Scientist: The target is bacteriohemerythrin from Variovorax, possibly one domain of it.
Target sequence: MGSATSTSAAFAWTDDLRLGWAPMDAIHEEFVELVRSLLSALPEEISEKLQAIRTHTEQHFAEEERWMDESGFPARSCHAEEHAAVLASMAGVTRKVAAGHVEAARDLARALIDWFPSHAGYLDSALAQWLCKQHLGGQPVVLRRSIAAPSQLTPETLGIQAC
Starting antibody Fv, heavy chain (HC) and light chain (LC): VH: EVQLVESGGGLVQPGGSLRLSCATSGYTFSAYSFHWMRQAPGKGLEWVAGIEGYKGKISYADSVKGRFTISVDKSKNTLYLQMNSLRAEDTAVYYCARMPSNRLYAFLDDDNVWGQGTLVTVSS VL: DIQMTQSPSSLSASVGDRVTITCRASQDIRNYLNWYQQKPGKAPKLLIYYASYPRSGVPSRFSGSGSGTDYTLTISSLQPEDFATYYCQQDLSLPLTFGAGTKVEIK

The two are predicted to dock like this:
């Protein structure tokens, strides 16, 4: 049985999703709310809500890429590559909805619920730690997160090897 | 357009070894999983082995466990299948395939792509 | 392992006929089902993913339907280029498993 579908009613902003870089956490909270809204959309609401999450996601990824560029983030290319794949998937869903496959929007919402924790935990967490080091003088602090304290923070110690 | 190109097939005696290669135009652990499928002459399709994207989880069909090893070289964008202790029933066309690693990426236009295949014949 | 039972194993049909191929999974696969077309000497080609979504460029005469354990590929008006072998395949869990195939032949 689809665990993502059974947990969709519980998909909500929690401290488990917090990465410790406040601008990113704010954007992620908005994203979570938009995904919940799309999942519960009435058929007549789908086009509007799908466009809202597409617009938010475009802006969300553009801002993260700007942060990566301005900070010299070492794993920019693979992070941006995943951003492009997500946006392409959303465009594909939009075409399916336009062709009459309205349930593709709900399938997108379910897929985003499954995708987001992994993305946040691997790619965005590495970026958040990088930004906190450069702007705040330390690693992000969250209640649920273990903080590794190696003698030097490098791409290797941050797990930035997905590229 | 994504293309997968297999190589390394050929004629080998039972008990022998071959290594298949699959050249790809790119490899992203998070978006895709990579698989080897095979098709014996005149028969249906069978999954052989796979590597799942981000976590690198490797799985094998029971018929090949312990004899075949799937691997990837990211610097060469190449997927491999090392086949040892080959048997006559391993005779097949072997395909590599790139598939979405999760439901989100199923809506990409360039996903679920198969190579053209490479023939492995195991015969004495 | 999830067994996929595909029927019929072969059929003969004329150009213009409506063709229906069915696939039954041994357990609920939650629409994680793909349909492929394979012509002799060629690699399989994806037609339908997630039970009902046509891949870009697939002609509109191809459609997929079903849910749970029972799935159907329909060709609404068979064309000469559609004579091929068709496979269903589940991608809910490993091992990935395929139906035995349906060969569609000229009557």
């Amino acid at each position: 049985m689809g665990s993502a579908t059974s947990t969709s009613a519980a998909f909500a902003w929690t401290d488990d999703l917090r990465l410790g870089w406040a601008p990113m956490d704010a954007i992620h909270e908005e994203f979570v709310e938009l995904v919940r809204s799309l999942l519960s959309a009435l058929p007549e609401e789908i086009s509007e809500k799908l466009q809202a999450i597409r617009t938010h996601t475009e802006q969300h990824f553009a801002e993260e890429e700007r942060w990566m560029d301005e900070s010299g983030f070492p794993a920019r290319s693979c992070h941006a590559e995943e951003h492009a794949a997500v946006l392409a998937s959303m465009a594909g869903v939009t075409r399916k909805v336009a062709a009459g496959h309205v349930e593709a929007a709900r399938d997108l919402a379910r897929a985003l619920i499954d995708w987001f924790p992994s993305h946040a935990g691997y790619l965005d967490s590495a970026l958040a730690q990088w930004l906190c080091k450069q702007h705040l003088g330390g690693q992000p602090v969250v209640l649920r997160r273990s903080i590794a304290a190696p003698s030097q923070l490098t791409p290797e110690t941050l797990g930035i090897q997905a590229c | 357009e994504v293309q997968l190109v297999e190589s390394g097939g050929g004629l080998v005696q039972p008990g022998g070894s071959l290594r298949l290669s699959c050249a790809t135009s790119g490899y992203t652990f998070s978006a895709y999983s990579f698989h080897w499928m095979r098709q014996a002459p005149g028969k249906g399709l069978e999954w052989v082995a796979g590597i799942e994207g981000y976590k690198g989880k490797i799985s094998y069909a029971d018929s090949v466990k312990g004899r075949f090893t799937i691997s990837v070289d990211k610097s060469k964008n190449t997927l491999y299948l090392q086949m040892n202790s080959l048997r006559a029933e391993d005779t097949a066309v072997y395909y590599c395939a790139r598939m979405p690693s999760n439901r989100l990426y199923a809506f990409l236009d360039d996903d679920n792509v198969w190579g053209q295949g490479t023939l492995v014949t195991v015969s004495s | 392992d999830i067994q996929m039972t595909q029927s019929p194993s072969s059929l003969s049909a004329s150009v213009g006929d409506r063709v229906t191929i069915t696939c039954r999974a041994s357990q609920d696969i939650r629409n994680y089902l793909n349909w492929y077309q394979q012509k002799p000497g060629k690699a399989p080609k994806l037609l339908i993913y997630y039970a009902s979504y046509p891949r870009s460029g697939v002609p509109s005469r191809f459609s997929g339907s079903g849910s749970g354990t029972d799935y159907t590929l329909t060709i609404s008006s068979l064309q000469p280029e559609d004579f091929a072998t068709y496979y269903c395949q589940q991608d809910l869990s490993l091992p990935l498993t395929f139906g035995a195939g349906t060969k569609v032949e000229i009557k």
Every structure and every binding effect discussed here comes from computation; none has been measured. The first trial is HC S30R/N102K, made on the starting design, which is the first baseline. S30 is in CDR-H1 and hydrogen-bonds to target E82. N102, in CDR-H3, has no lasting contact with the target. What happens?

Colleague: The predicted effect is positive, by a plain margin, so both swaps join the baseline. R30 now forms a salt bridge with E82 and lies against L123, while K102 rests on W115. Elsewhere, HC Y54 gains a hydrogen bond to the backbone of S118, and HC R103 a salt bridge with D107. Arginine's positive charge probably suits acidic E82 better than a small serine does, though the trial can't divide the credit between the two swaps.

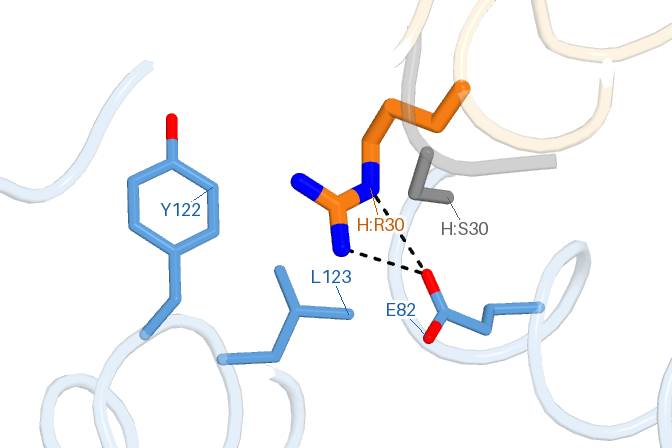
HC S30R with target residues E82, Y122 and L123; the old side chain is gray, the new one orange and the target blue. These views use one predicted model apiece and draw its polar contacts as dashes; the discussion ignores those that don't recur across predictions.

Scientist: Next is HC L104E/Y105F, two neighbours in CDR-H3. L104 sits among V86, S89, A111, L112 and W115, and its backbone hydrogen-bonds to S89. Y105 hydrogen-bonds to E82 and W115 and lies against A85 and V86.

Colleague: Predicted affinity decreases sharply, and the baseline stays put. The model finds no reliable placement for either new side chain. A likely reason is that E104 brings a negative charge into a mostly greasy pocket, but this trial alone can't clear Y105F.

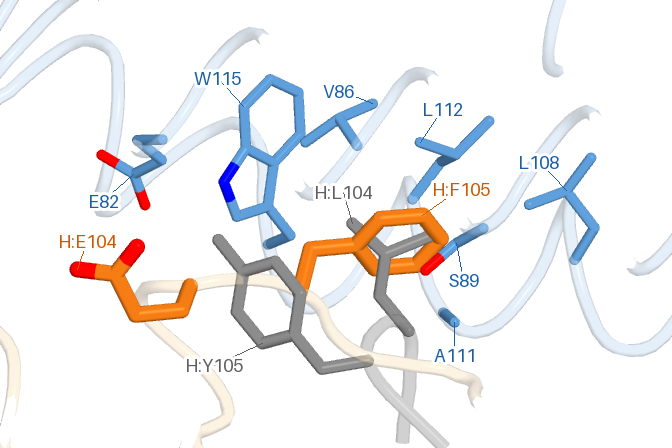
HC L104E and Y105F near target residues E82, V86, S89, L108, A111, L112 and W115.

Scientist: Then HC D109T with LC Y53R. D109, in CDR-H3, only brushes target R95. Y53, in CDR-L2, lies against K96, H101 and A104, and hydrogen-bonds to D107 and to the backbone of A104.

Colleague: The pair is predicted to be strongly damaging, so neither swap is kept. Neither new residue settles into a dependable position. R53 would put a positive charge beside K96, which may repel it, but the share owed to D109T is unknown.

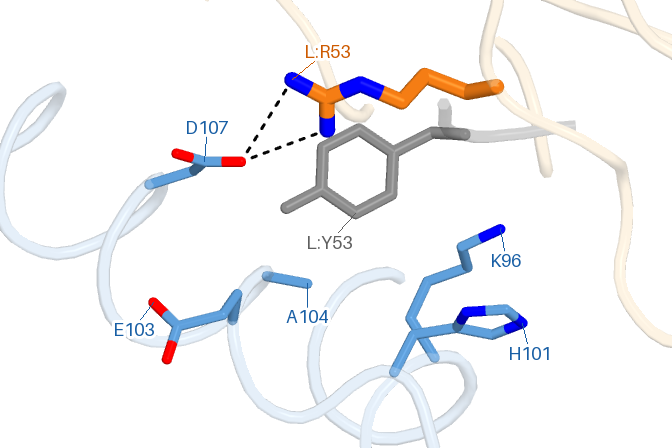
LC Y53R with target residues K96, H101, E103, A104 and D107.

Scientist: The next trial is HC F107Y with LC Y49G. F107, in CDR-H3, packs against S89 and V93. Y49 is a framework residue beside CDR-L2, and it covers K96.

Colleague: A large negative effect is predicted, and the baseline is unchanged. Y107 actually keeps S89 and V93 and adds G92 and K96, so its own contacts don't explain the drop. G49 touches nothing on the target, and contacts made by HC Y54, L104 and Y105 to S118, S89 and E82 are lost as well. Glycine has no side chain to cover K96, which may be part of the cost.

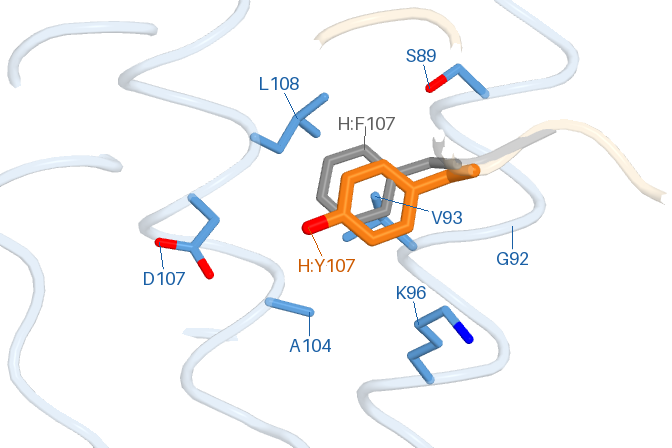
HC F107Y with target residues S89, G92, V93, K96, A104, D107 and L108.

Scientist: What about HC L104E again, this time with LC Y49F? L104 still fills the pocket around V86, A111, L112 and W115, and Y49 still covers K96.

Colleague: Predicted affinity again falls a long way, and the pair is dropped. The model can't place E104 or F49 with any certainty. L104E has now failed beside two different partners, which fits the idea that a charge is unwelcome in this pocket without proving it.

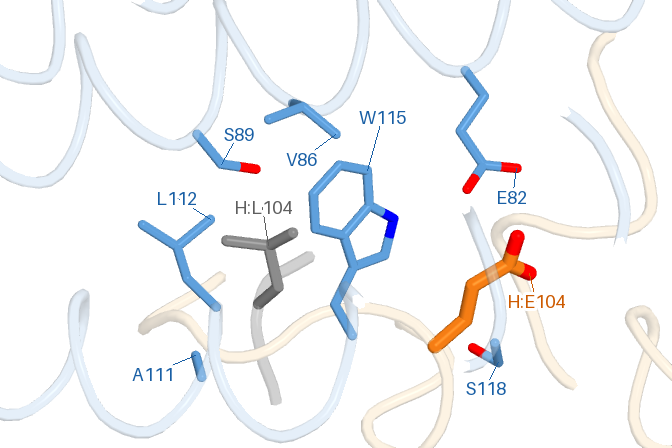
HC L104E, laid onto the earlier design's pose, with target residues E82, V86, S89, A111, L112, W115 and S118.

Scientist: Now HC Y105M with LC P54D. Y105 has its hydrogen bonds to E82 and W115 and its packing on A85 and V86. P54, in CDR-L2, offers a backbone hydrogen bond to K96.

Colleague: This is predicted to be very damaging, and the baseline holds. M105 reaches only S89, and D54 has no lasting contact. HC F107 picks up L108 and A111 on the target, and LC R30 gains a salt bridge with D114, but HC R103 loses both D107 and A111, and HC Y54 loses S118. Methionine has neither the ring nor the hydroxyl of tyrosine, which may matter here, though P54D could share the blame.

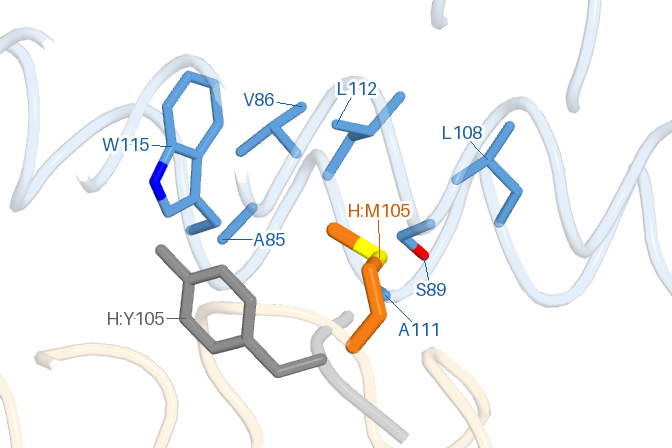
HC Y105M with target residues A85, V86, S89, L108, A111, L112 and W115.

Scientist: The following trial is HC D109T with LC P54F. As before, D109 grazes R95, and P54's backbone bonds to K96.

Colleague: The predicted effect is strongly negative, so the baseline remains. Neither T109 nor F54 holds on to the target, and the whole modelled binder moves. HC R103 loses D107 and A111, HC Y54 loses S118, and HC F107 gains A111. Threonine gives up the aspartate's charge and phenylalanine is bulkier than proline; either could contribute.

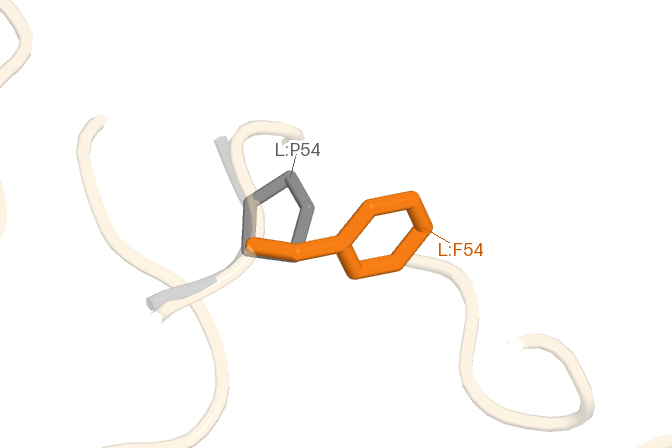
LC P54F, with the old binder laid onto the new pose; no target residue is close enough to be drawn.

Scientist: Here is a single swap, HC F107S. F107 packs against S89 and V93.

Colleague: It is predicted to be severely damaging, and with no partner the loss belongs to this swap. S107 has no dependable position in the model. Serine is small and polar, so it probably can't replace the greasy surface of phenylalanine.

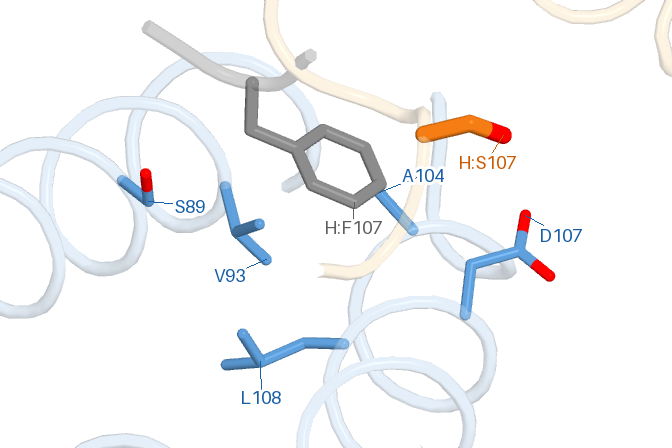
HC F107S, laid onto the earlier design's pose, with target residues S89, V93, A104, D107 and L108.

Scientist: Next, HC D109M with LC Y53F. D109 barely meets R95. Y53 packs on K96, H101 and A104, with hydrogen bonds to D107 and to the backbone of A104.

Colleague: Predicted affinity decreases greatly, and neither swap is carried forward. F53 keeps K96 and H101 but loses A104 and both hydrogen bonds; M109 has no steady contact. The binder shifts, costing HC Y54 its bond to S118 and HC R103 its contacts with D107 and A111. Phenylalanine lacks the hydroxyl needed for those bonds, a plausible part of the loss.

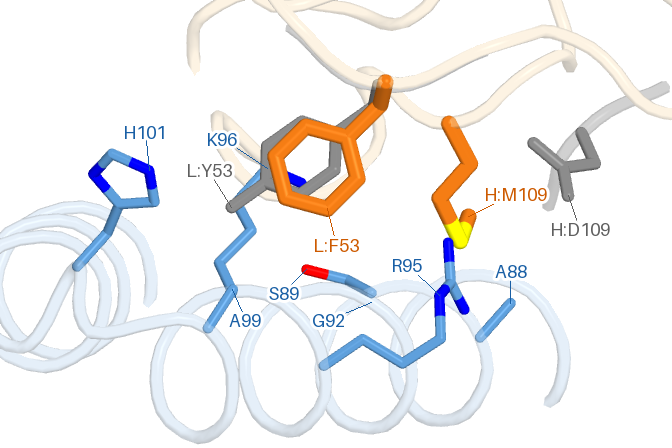
LC Y53F and HC D109M, with the old binder laid onto the new pose, near target residues A88, S89, G92, R95, K96, A99 and H101.

Scientist: Now HC T28G alone. T28 is in CDR-H1 and lies against E81.

Colleague: The swap is predicted to be advantageous, by a plain margin, and G28 enters the baseline. G28 itself touches nothing on the target, but its neighbour HC F29 now packs on E81 and A85. The smaller glycine may leave F29 room to do so. The salt bridge between HC R103 and D107 disappears, evidently without spoiling the prediction.

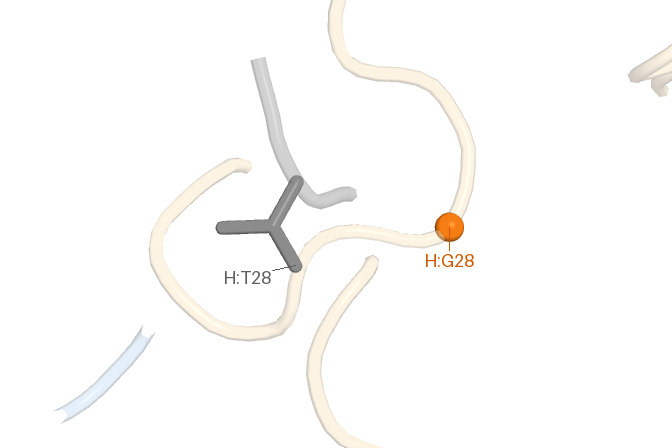
HC T28G, with the old binder laid onto the new pose; no target residue is close enough to be drawn.

Scientist: On that new baseline comes LC Y53T/P54G. Y53 now touches K96, H101, E103, A104 and D107, and keeps its two hydrogen bonds. P54 has its backbone bond to K96 and also rests on H101.

Colleague: A large drop in affinity is predicted, so both are rejected. T53 retains only K96, G54 hardly reaches it, and HC F29 loses E81 and A85. Threonine is probably too small to cover what tyrosine covers, although P54G is mixed into the result.

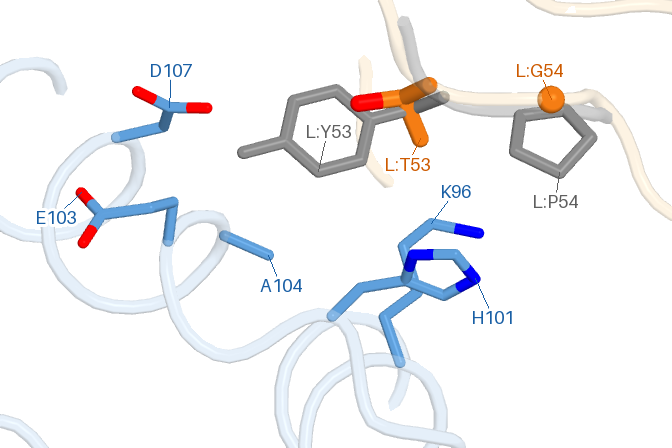
LC Y53T and P54G with target residues K96, H101, E103, A104 and D107.

Scientist: Does HC R30K change anything? R30 has its salt bridge with E82 and packs on E82 and L123.

Colleague: The predicted effect is negative, plainly though not drastically, and R30 stays. K30 keeps the salt bridge but loses the packing. The charge is the same, so arginine's larger, flatter end group is the likely difference.

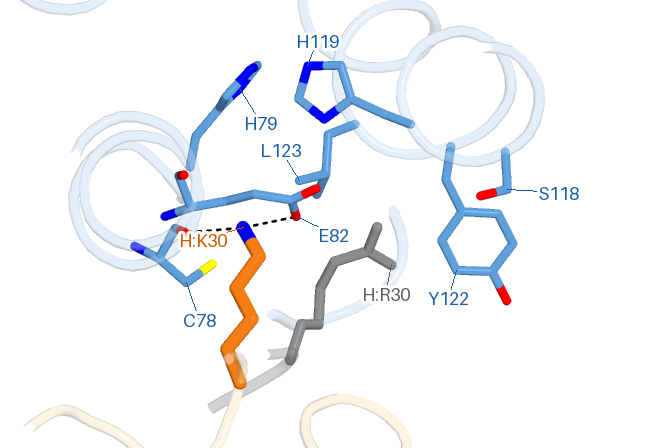
HC R30K with target residues C78, H79, E82, S118, H119, Y122 and L123.

Scientist: Then HC L104K with LC Y50H. L104 occupies its pocket as before, and Y50, in CDR-L2, lies against D107.

Colleague: It is predicted to be highly damaging, and the baseline doesn't move. Neither K104 nor H50 is placed reliably. Lysine, like glutamate, brings charge to a greasy site, which may explain much of it, but Y50H isn't tested separately.

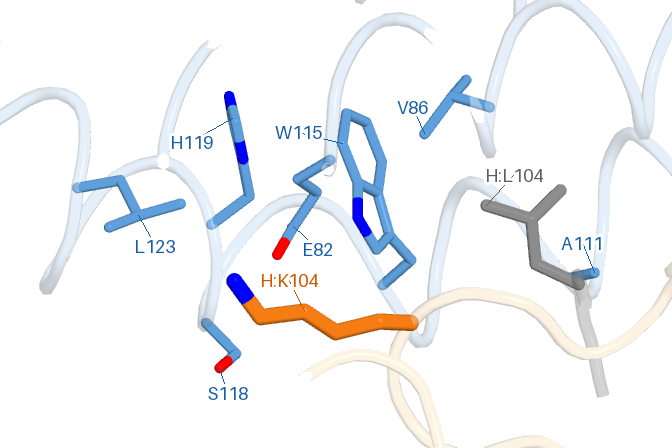
HC L104K, laid onto the earlier design's pose, with target residues E82, V86, A111, W115, S118, H119 and L123.

Scientist: And HC F107T by itself, with F107 still against S89 and V93?

Colleague: Predicted affinity falls steeply, and F107 is retained. T107 has no trustworthy position. Like serine, threonine is smaller and more polar than phenylalanine, and probably leaves the site poorly filled.

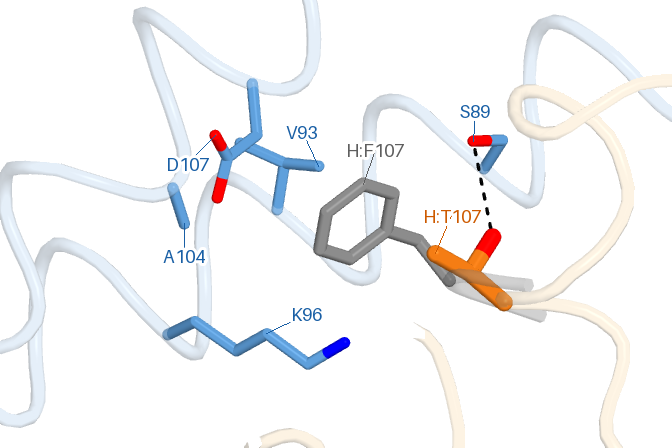
HC F107T with target residues S89, V93, K96, A104 and D107.

Scientist: The next pair is HC Y105F/D109E. Y105 hydrogen-bonds to E82 and W115 and packs on A85. In this baseline D109 forms a salt bridge with K96.

Colleague: The pair is predicted to be advantageous, again plainly, and both swaps are adopted. F105 packs on A85, V86 and W115, and E109 keeps the salt bridge. HC Y54 now hydrogen-bonds to E82 and W115, and HC R30 adds Y122, while K102 lets go of W115. Phenylalanine's greasy ring probably suits this patch, but the swaps aren't separated. The result also shifts suspicion in the earlier L104E/Y105F failure towards L104E.

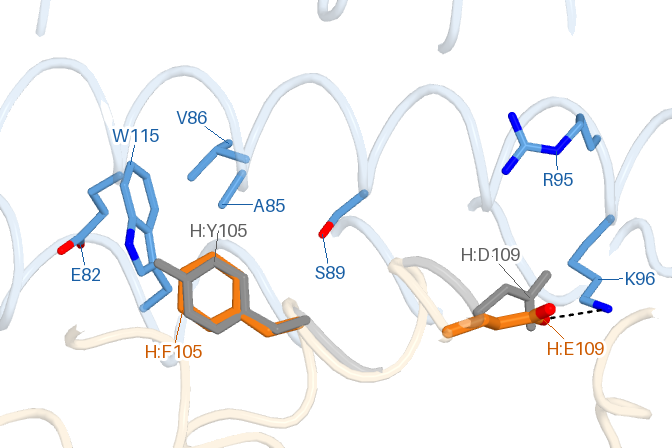
HC Y105F and D109E with target residues E82, A85, V86, S89, R95, K96 and W115.

Scientist: What does LC P54L do? P54 contributes its backbone hydrogen bond to K96.

Colleague: It is predicted to be tolerated, with affinity essentially unchanged, so the baseline keeps P54. L54 only skims K96, LC Y49 loses K96 and LC Y53 loses H101, while HC F105 gains E82. The contacts suggest a loss that the prediction doesn't show, and nothing here explains why.

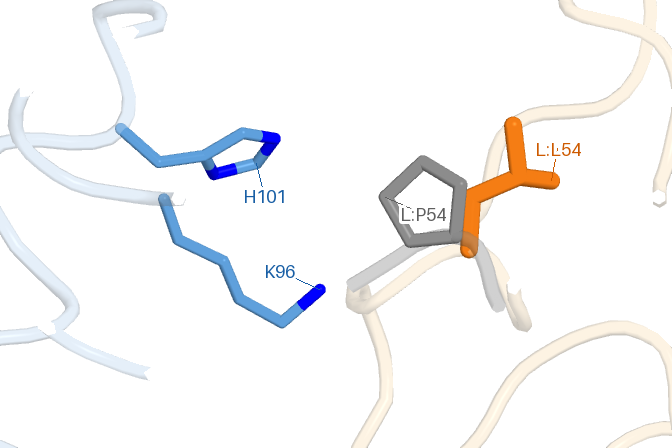
LC P54L with target residues K96 and H101.

Scientist: So which design finishes on top?

Colleague: The one carrying HC T28G/S30R/N102K/Y105F/D109E, with the light chain as it started. Its predicted affinity is far above the starting design's.
Final design: VH: EVQLVESGGGLVQPGGSLRLSCATSGYGFRAYSFHWMRQAPGKGLEWVAGIEGYKGKISYADSVKGRFTISVDKSKNTLYLQMNSLRAEDTAVYYCARMPSKRLFAFLEDDNVWGQGTLVTVSS VL: DIQMTQSPSSLSASVGDRVTITCRASQDIRNYLNWYQQKPGKAPKLLIYYASYPRSGVPSRFSGSGSGTDYTLTISSLQPEDFATYYCQQDLSLPLTFGAGTKVEIK

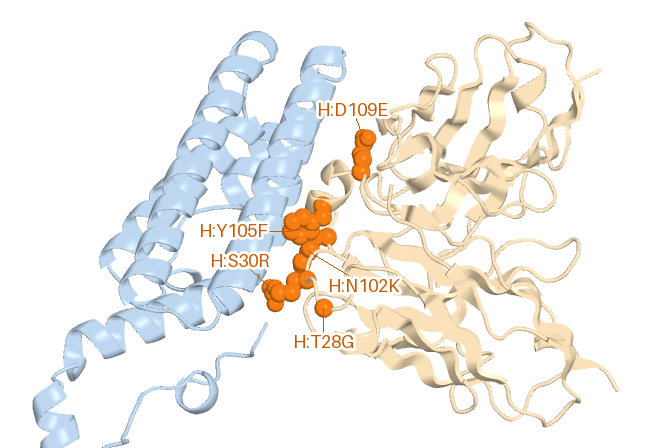
The whole final complex, target pale blue and binder pale orange, with the side chains that differ from the start as orange spheres.

Scientist: What does this target want from a binder?

Colleague: The predictions favor a greasy core in CDR-H3. HC F107 should stay phenylalanine: serine and threonine each fail alone, and tyrosine fails alongside Y49G. HC L104 should stay greasy, since glutamate and lysine fail in every pairing tried. At HC 105 an aromatic ring looks right; phenylalanine is accepted, while methionine fails with a partner.

Charge belongs around that core. HC R30 suits E82, and arginine beats lysine in a direct test. An acid at HC 109 can pair with K96; threonine and methionine there appear only in failing pairs. At HC 28, glycine beats threonine.

On the light chain, keep Y53, whose ring and hydroxyl both make contacts; arginine, phenylalanine and threonine all fail there, always with a partner. Y49 and Y50 are best left alone, on similarly mixed evidence. P54 has some freedom, as leucine shows. The value of HC K102 remains unsettled, because it was never tested apart from S30R.

Above all, avoid charge at HC 104 and small polar residues at HC 107.